Q: A glutamate on one strand of the target is hydrogen-bonded by a run of backbone groups from a nanobody's CDR2. The target is an ASCH domain-containing protein from Vibrio.

Target sequence: MAYHQLKIKPEHLEAIIAGDKTFEIRKNDRDFKVGDRVTLIETNGKRYLTIRIKYITDYAQQDGYVVFSFDWIEGGLIE

Starting nanobody: EVKLVESGGGLVQPGGSLRLSCAASGGTGAVLAMGWYRQTPGKQRDLVADIGLFGGTNYGDSVKGRFTISRDNTKNTVYLQMNSLKPEDTAVYYCARIDFNLGDDDEDPPRYWGQGTQVTVSS

Predicted starting complex, target first:
């Protein structure tokens, strides 16, 4: 089980917080797996959200890209 | 420099309980999470449990329902309550501190380790 970190644009983080966006599409540059944790850090801001990957697929994606869904662990402000 | 001071390991009978403590000090980074990993000889360190700044917890599958992680009001000390211990829980337990990577890259969060404390579950 690995622990990853990614940047996220504020508008995408807002969509996750609102419940509209329940997935991420990312280049699979580190072999994301179900059960891995990811901390999403807002670009040009101080918000973060830590998630755990719940389901992952590369079906119908460009080569090297995956789509994963997740559960929330916690969010807050980086002090 | 980050310092992690662990305590609470030892020898216990199957079905018994132990409580591990770890206090963190030093370092200039922002803490993301603290917790515990364990290692048996010849294997990689496996997640046991960790807890984030705002109380979000994560447990390894083999310890869910038996182990509980918590932290003190200062958020500098974490505790692992280990109940219903089994021989399979025998390992060296390492306190871990995980900091945000606030750099310009997407590299994984930096991790800092304690010296480890032996937990042995045996008749």

What else forms the interface?

A: That glutamate is Glu74, numbering each chain sequentially rather than by an antibody scheme. CDR2 also meets target Arg37 and Arg52. CDR3 runs along the target from Tyr3 to Lys7, and shares target Thr39 and Tyr48 with CDR1. All structures and effects on binding here are computed, not measured. Each variant edits the parent, meaning the best nanobody so far.

Q: Binder Asp106 touches target Leu6 and hydrogen-bonds with Arg30 and the Lys7 backbone. What does D106W do?

A: Predicted affinity falls. Tryptophan lies against target Leu6 and Lys7 but makes neither hydrogen bond, and its bulk probably cannot compensate.

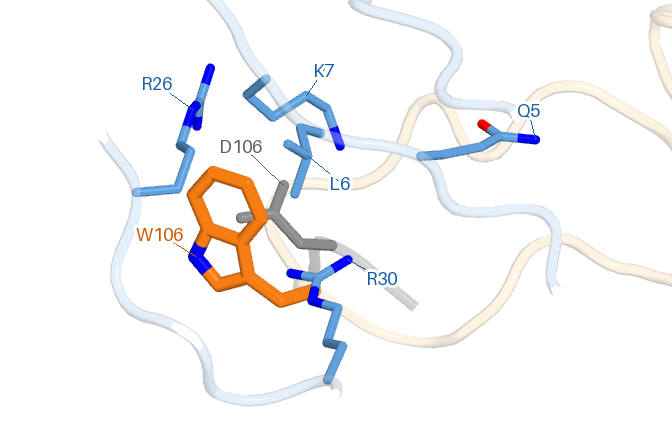
D106W near target Leu6, Lys7 and Arg30, with the old side chain gray, the new one orange and target residues blue. Dashes in these pictures mark polar contacts in a single prediction; the description keeps to bonds found in a majority of the models.

Q: What about N101G, where the binder's backbone bonds to target Gln5?

A: It scores below the parent. The bond survives and binder Asp99 adds another, so the contacts don't explain the drop. Glycine may make the loop too flexible.

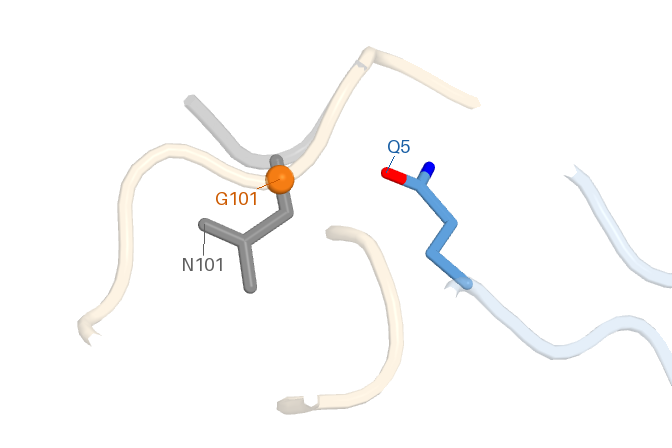
N101G beside target Gln5.

Q: Binder Gly56 offers target Glu74 a backbone hydrogen bond. How does G56S fare?

A: Predicted affinity rises, and this becomes the parent. Serine keeps the backbone bond, rests against the glutamate and adds a side-chain hydrogen bond to it. A small hydroxyl donor seems well matched to that carboxylate, although several neighboring contacts also change.

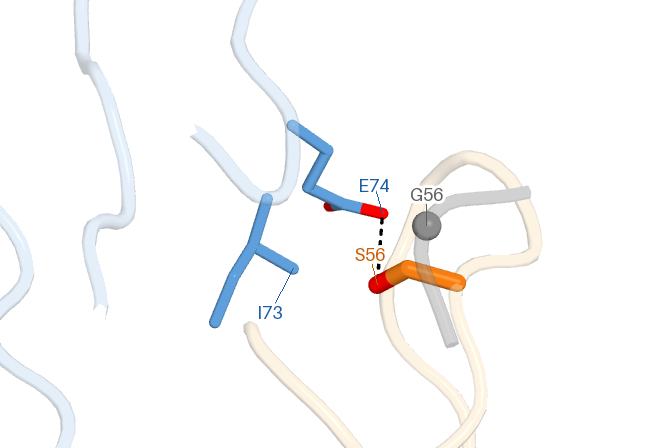
G56S with target Ile73 and Glu74.

Q: L102R changes a leucine resting on target Ile78. What happens?

A: Predicted affinity is lower. Arginine still reaches Ile78, but CDR3 loses polar links to target Gln5, Lys7 and Arg30. A positive charge may sit poorly between that hydrophobic contact and the target's lysine.

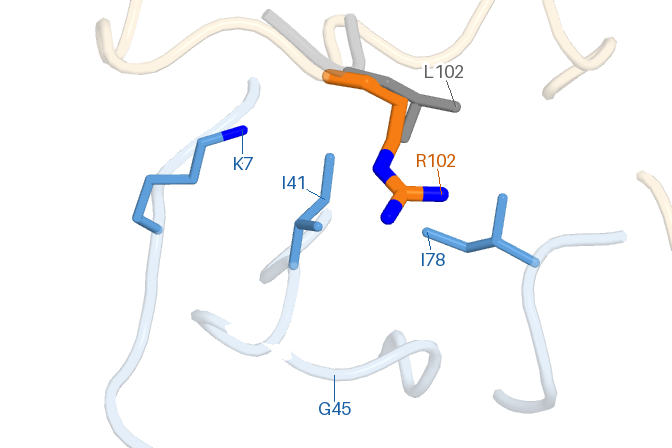
L102R among target Lys7, Ile41 and Ile78.

Q: Binder Phe54 lies against target Tyr48, Gly75 and Gly76, with its backbone bonded to Glu74. What comes of F54L?

A: The variant scores above the parent and replaces it. Leucine retains the Tyr48 contact and the backbone bond, and leans on Glu74 instead of the glycines. A smaller side chain may settle more easily against this strand.

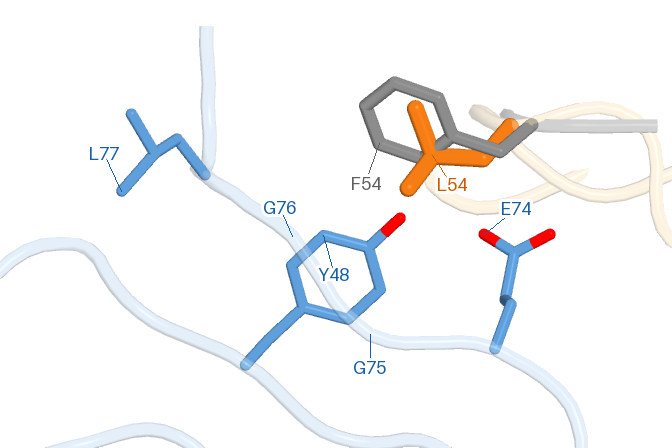
F54L near target Tyr48, Glu74, Gly75 and Gly76.

Q: Binder Ser56 bonds to target Glu74 through both backbone and side chain. And with S56K?

A: Predicted affinity falls sharply. Lysine touches target Ile73 and Glu74 and keeps the backbone bond, but no salt bridge replaces the hydroxyl's bond. It is probably too long to put its charge in the same spot.

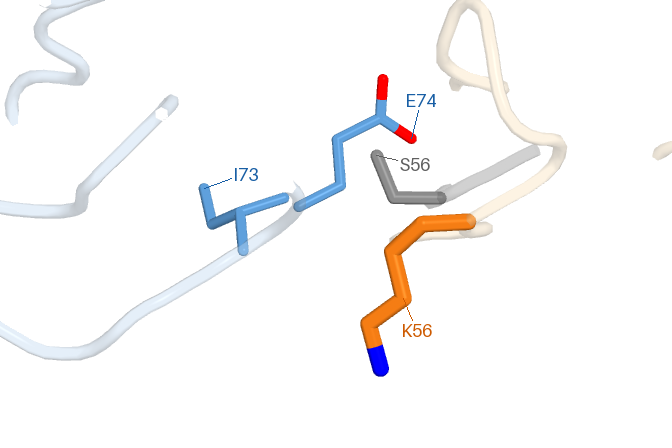
S56K beside target Ile73 and Glu74.

Q: In CDR1, Leu32 contacts target Tyr3 and Thr39. What does L32Y give?

A: Much lower predicted affinity. The new tyrosine finds no lasting contact with the target, suggesting that its ring does not fit the space leucine fills.

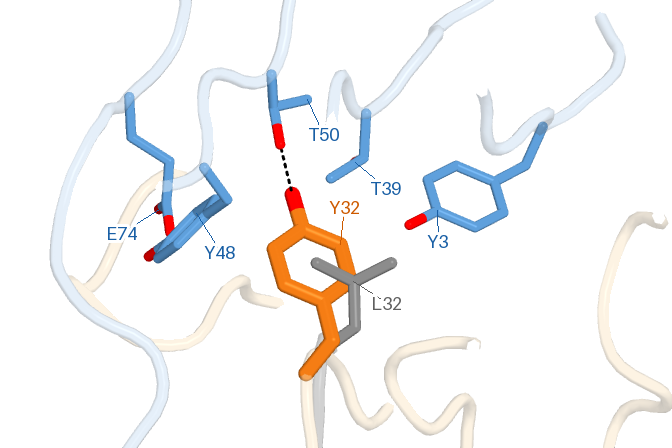
L32Y with target Tyr3, Thr39 and Tyr48.

Q: And L32V, at that same leucine?

A: It scores below the parent. Valine keeps target Tyr3 but loses Thr39, presumably for lack of reach. Together, the two variants suggest a space sized for leucine.

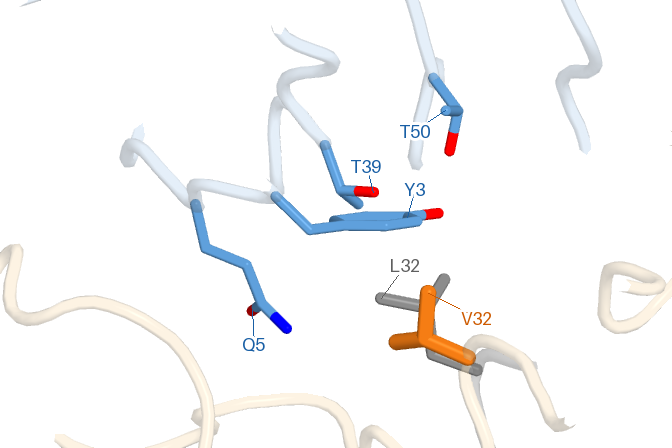
L32V near target Tyr3 and Thr39.

Q: L54A/P109Y changes both the leucine touching target Tyr48 and Glu74 and a proline touching target Gln5. How does the pair do?

A: Predicted affinity is higher, and both edits carry forward. Binder Ala54 stays against Glu74 and now makes backbone hydrogen bonds to both it and Tyr48. Binder Tyr109 covers target Tyr3 as well as Gln5. A closer CDR2 backbone or the added aromatic surface could be responsible, but neither edit is tested alone.

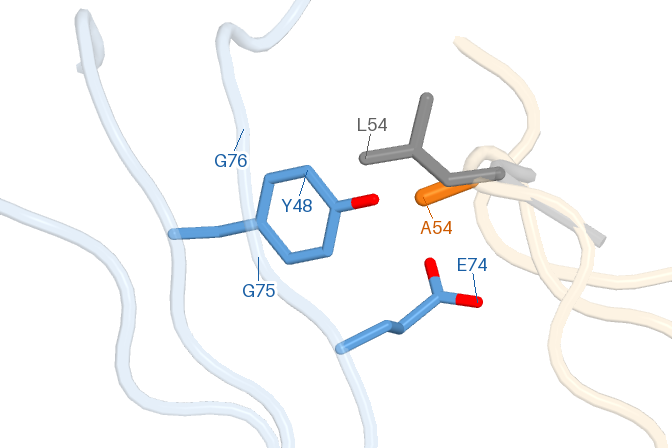
L54A beside target Tyr48 and Glu74.

Q: With binder Tyr109 against target Tyr3 and Gln5, what follows from Y109L?

A: The variant scores far below the parent. Leucine touches both residues and even adds a backbone bond to Tyr3, but binder Leu32 and Asp99 lose target Gln5, and binder Ala54 loses its bond to Tyr48. The ring may help seat the wider interface.

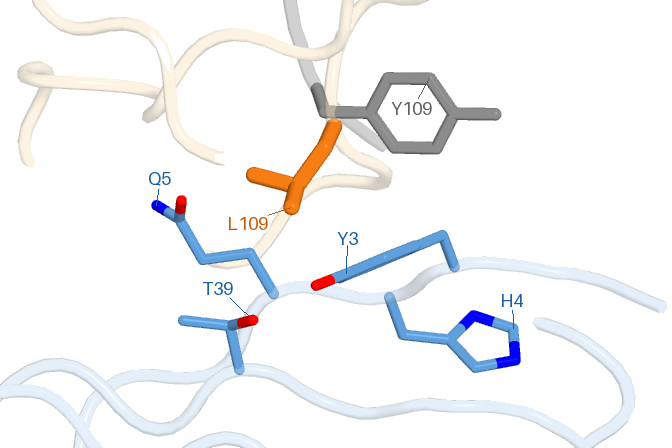
Y109L with target Tyr3, His4 and Gln5.

Q: Binder Ala30 only grazes target Ile78 and Glu79, while the backbone of binder Asp99 bonds to target Gln5. What about A30L/D99L?

A: Predicted affinity falls. Leu30 makes fuller contact with those two residues and Leu99 keeps the backbone bond, so the contacts offer no explanation, and the cost cannot be assigned to either edit.

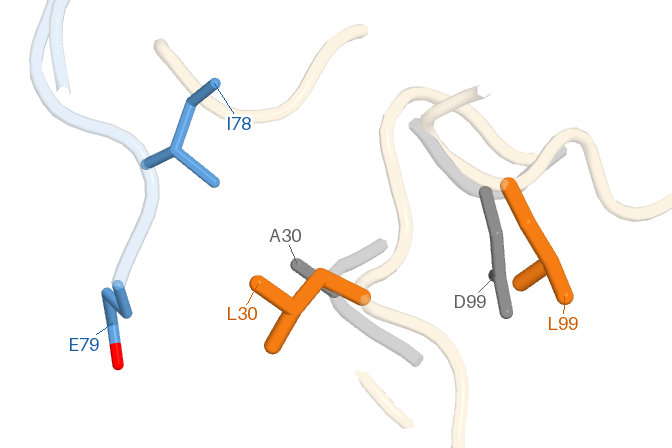
A30L/D99L, with target Ile78 and Glu79.

Q: How does L102K compare with the leucine on target Ile78?

A: Its predicted affinity is far lower. Lysine holds no steady contact, while binder Ala54 loses its bond to target Tyr48 and binder Phe100 loses target Thr39. As with arginine, a cation seems unsuited to this hydrophobic spot.

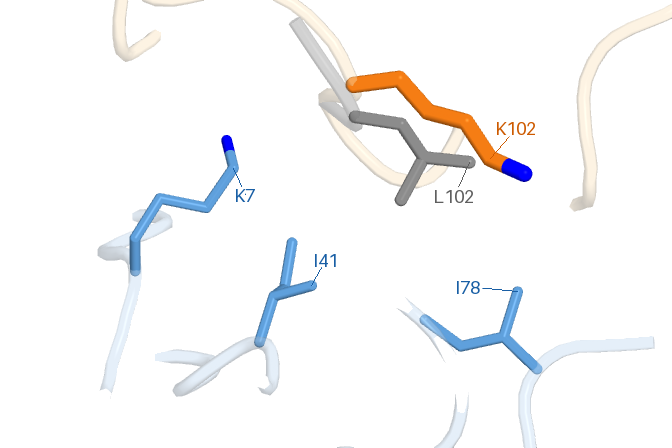
L102K near target Lys7, Ile41 and Ile78.

Q: Binder Gly103 makes a backbone hydrogen bond to target Lys7. What does G103N do?

A: Predicted affinity is about level, and the parent stays. Asparagine makes the same bond, which apparently does not require glycine.

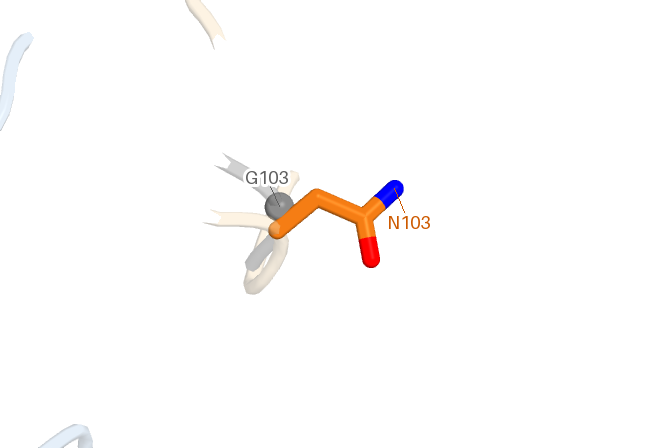
G103N, with no target residue near enough to draw.

Q: And G52K, at a glycine that just brushes target Glu74?

A: It scores far below the parent. The complex cannot be modelled reliably, so the new contacts are unknown. There may simply be no room for a long side chain.

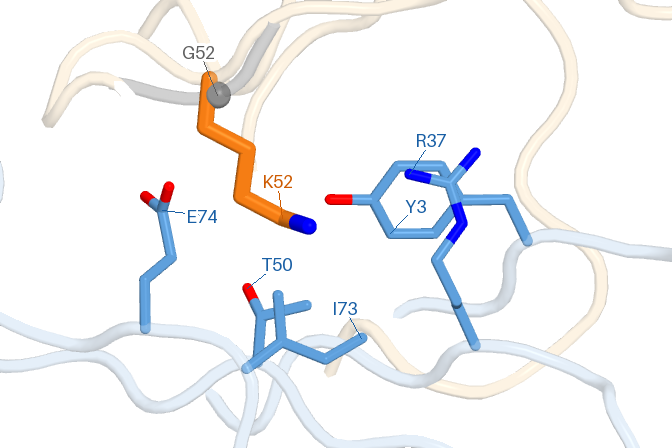
G52K laid onto the parent's pose, near target Arg37, Thr50 and Glu74.

Q: The parent now carries Ala54 and Tyr109, with its Ser56 still bonded to target Glu74. What does S56K do in this setting?

A: Predicted affinity again falls steeply. The nanobody shifts position, and the lysine has no stable partner on the target. This supports the idea that a well-placed hydrogen bond matters more here than opposite charge.

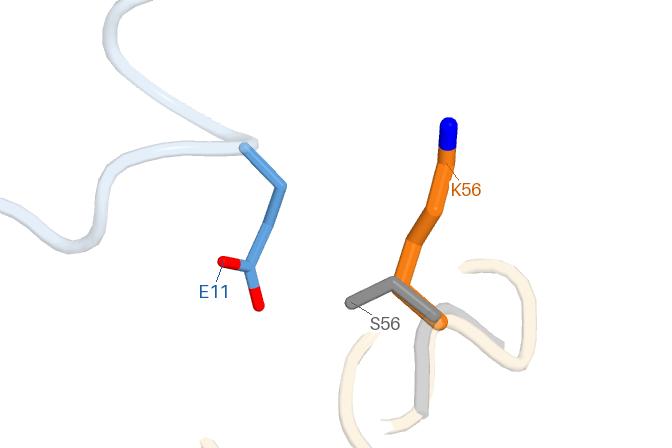
S56K with the parent laid onto the new pose, showing target Glu11.

Q: S56R/L102G replaces that serine on target Glu74 and the leucine on target Ile78. What is the result?

A: Predicted affinity is much lower, and the nanobody's placement is uncertain. Losing the hydroxyl, losing the hydrophobic contact or adding arginine's bulk could each contribute.

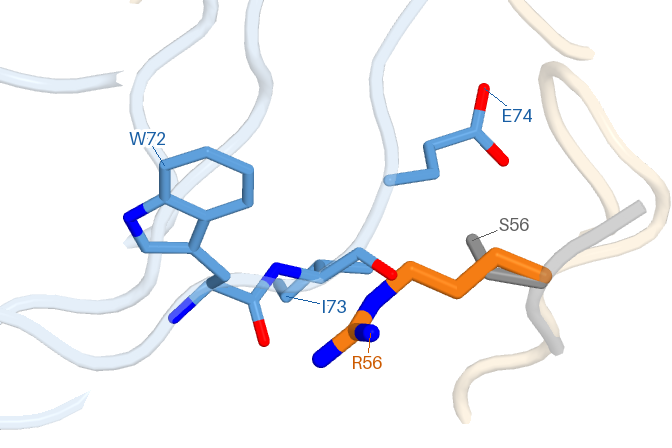
S56R laid onto the parent's pose, beside target Trp72, Ile73 and Glu74.

Q: Binder Asp50 forms a salt bridge with target Arg37, and binder Asn101 makes backbone bonds to target Gln5 and Lys7. How does D50Q/N101E fare?

A: It scores far below the parent, with no dependable model of the complex. Neutral glutamine cannot form that salt bridge, which is a plausible cause, but the new glutamate may matter too.

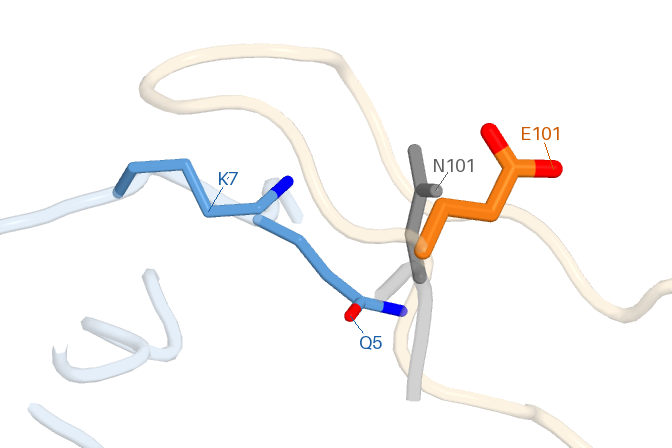
N101E laid onto the parent's pose, near target Gln5 and Lys7.

Q: Binder Phe100 sits among target Thr39, Ile41, Tyr48 and Ile78. What about F100Y?

A: Predicted affinity falls a long way, and no trustworthy binding arrangement emerges. Tyrosine adds only a hydroxyl, so this largely nonpolar pocket probably lacks either the room or a hydrogen-bond partner for it.

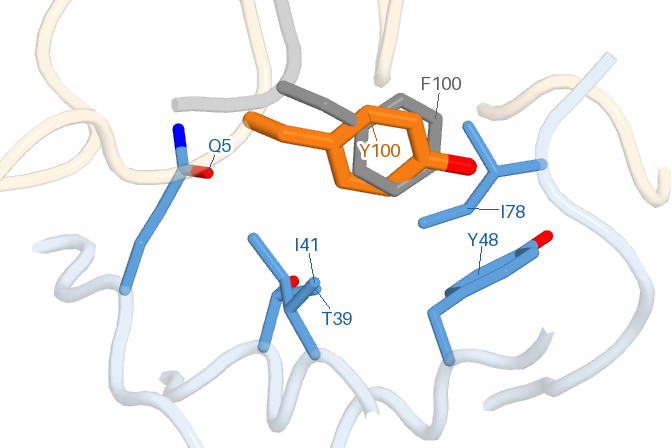
F100Y laid onto the parent's pose, among target Thr39, Ile41, Tyr48 and Ile78.

Q: L32Y/F100L edits that phenylalanine along with the leucine now touching target Tyr3, Gln5, Thr39 and Tyr48. What happens?

A: The variant scores far below the parent and cannot be placed with confidence. L32Y alone is very costly in an earlier parent and might account for this, so the effect of F100L remains unknown.

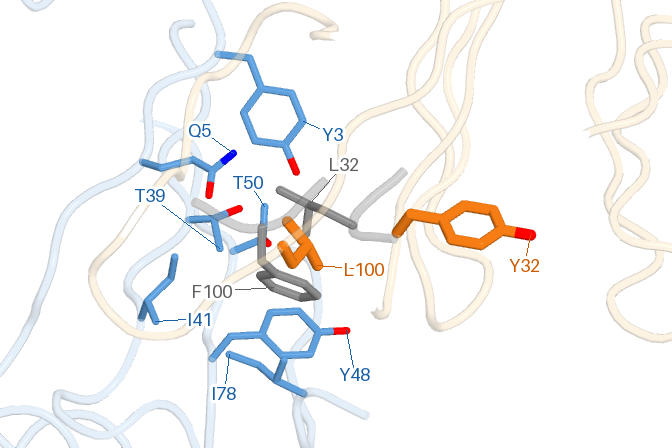
L32Y/F100L laid onto the parent's pose, with target Tyr3, Thr39, Ile41 and Tyr48.

Q: Which design is best overall?

A: The one carrying F54A/G56S/P109Y. Its predicted affinity is far higher than the starting nanobody's, and its interface is modelled with confidence.

Its sequence: EVKLVESGGGLVQPGGSLRLSCAASGGTGAVLAMGWYRQTPGKQRDLVADIGLAGSTNYGDSVKGRFTISRDNTKNTVYLQMNSLKPEDTAVYYCARIDFNLGDDDEDYPRYWGQGTQVTVSS

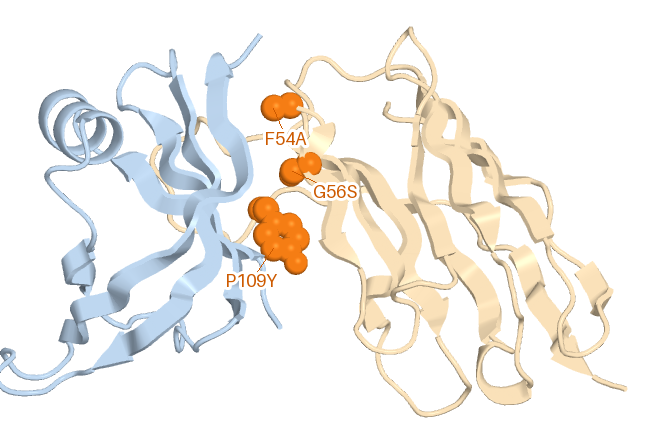
The whole final complex, target pale blue and binder pale orange, with side chains that differ from the start as orange spheres.

Q: What does this target want from a binder?

A: The predictions favor a compact CDR2 that presents its backbone to target Glu74, with Gly52, a residue smaller than phenylalanine at 54, and Ser56 adding a hydroxyl. Binder Asp50 pairs with target Arg37, though its contribution is never isolated.

They also favor closely fitted hydrophobic and aromatic side chains on the binder: Leu32 against target Tyr3 and Thr39, Phe100 in the pocket by target Ile41 and Tyr48, Leu102 on target Ile78, and Tyr109 over target Tyr3 and Gln5. The CDR3 backbone bonds to target Gln5 and Lys7. In that loop, asparagine is preferred to glycine at 101, while either serves at 103.

The changes to avoid are long positive side chains at binder positions 52, 56 and 102, even with a target glutamate nearby, along with tyrosine at 32 or 100, valine at 32, tryptophan at 106 and leucine at 109.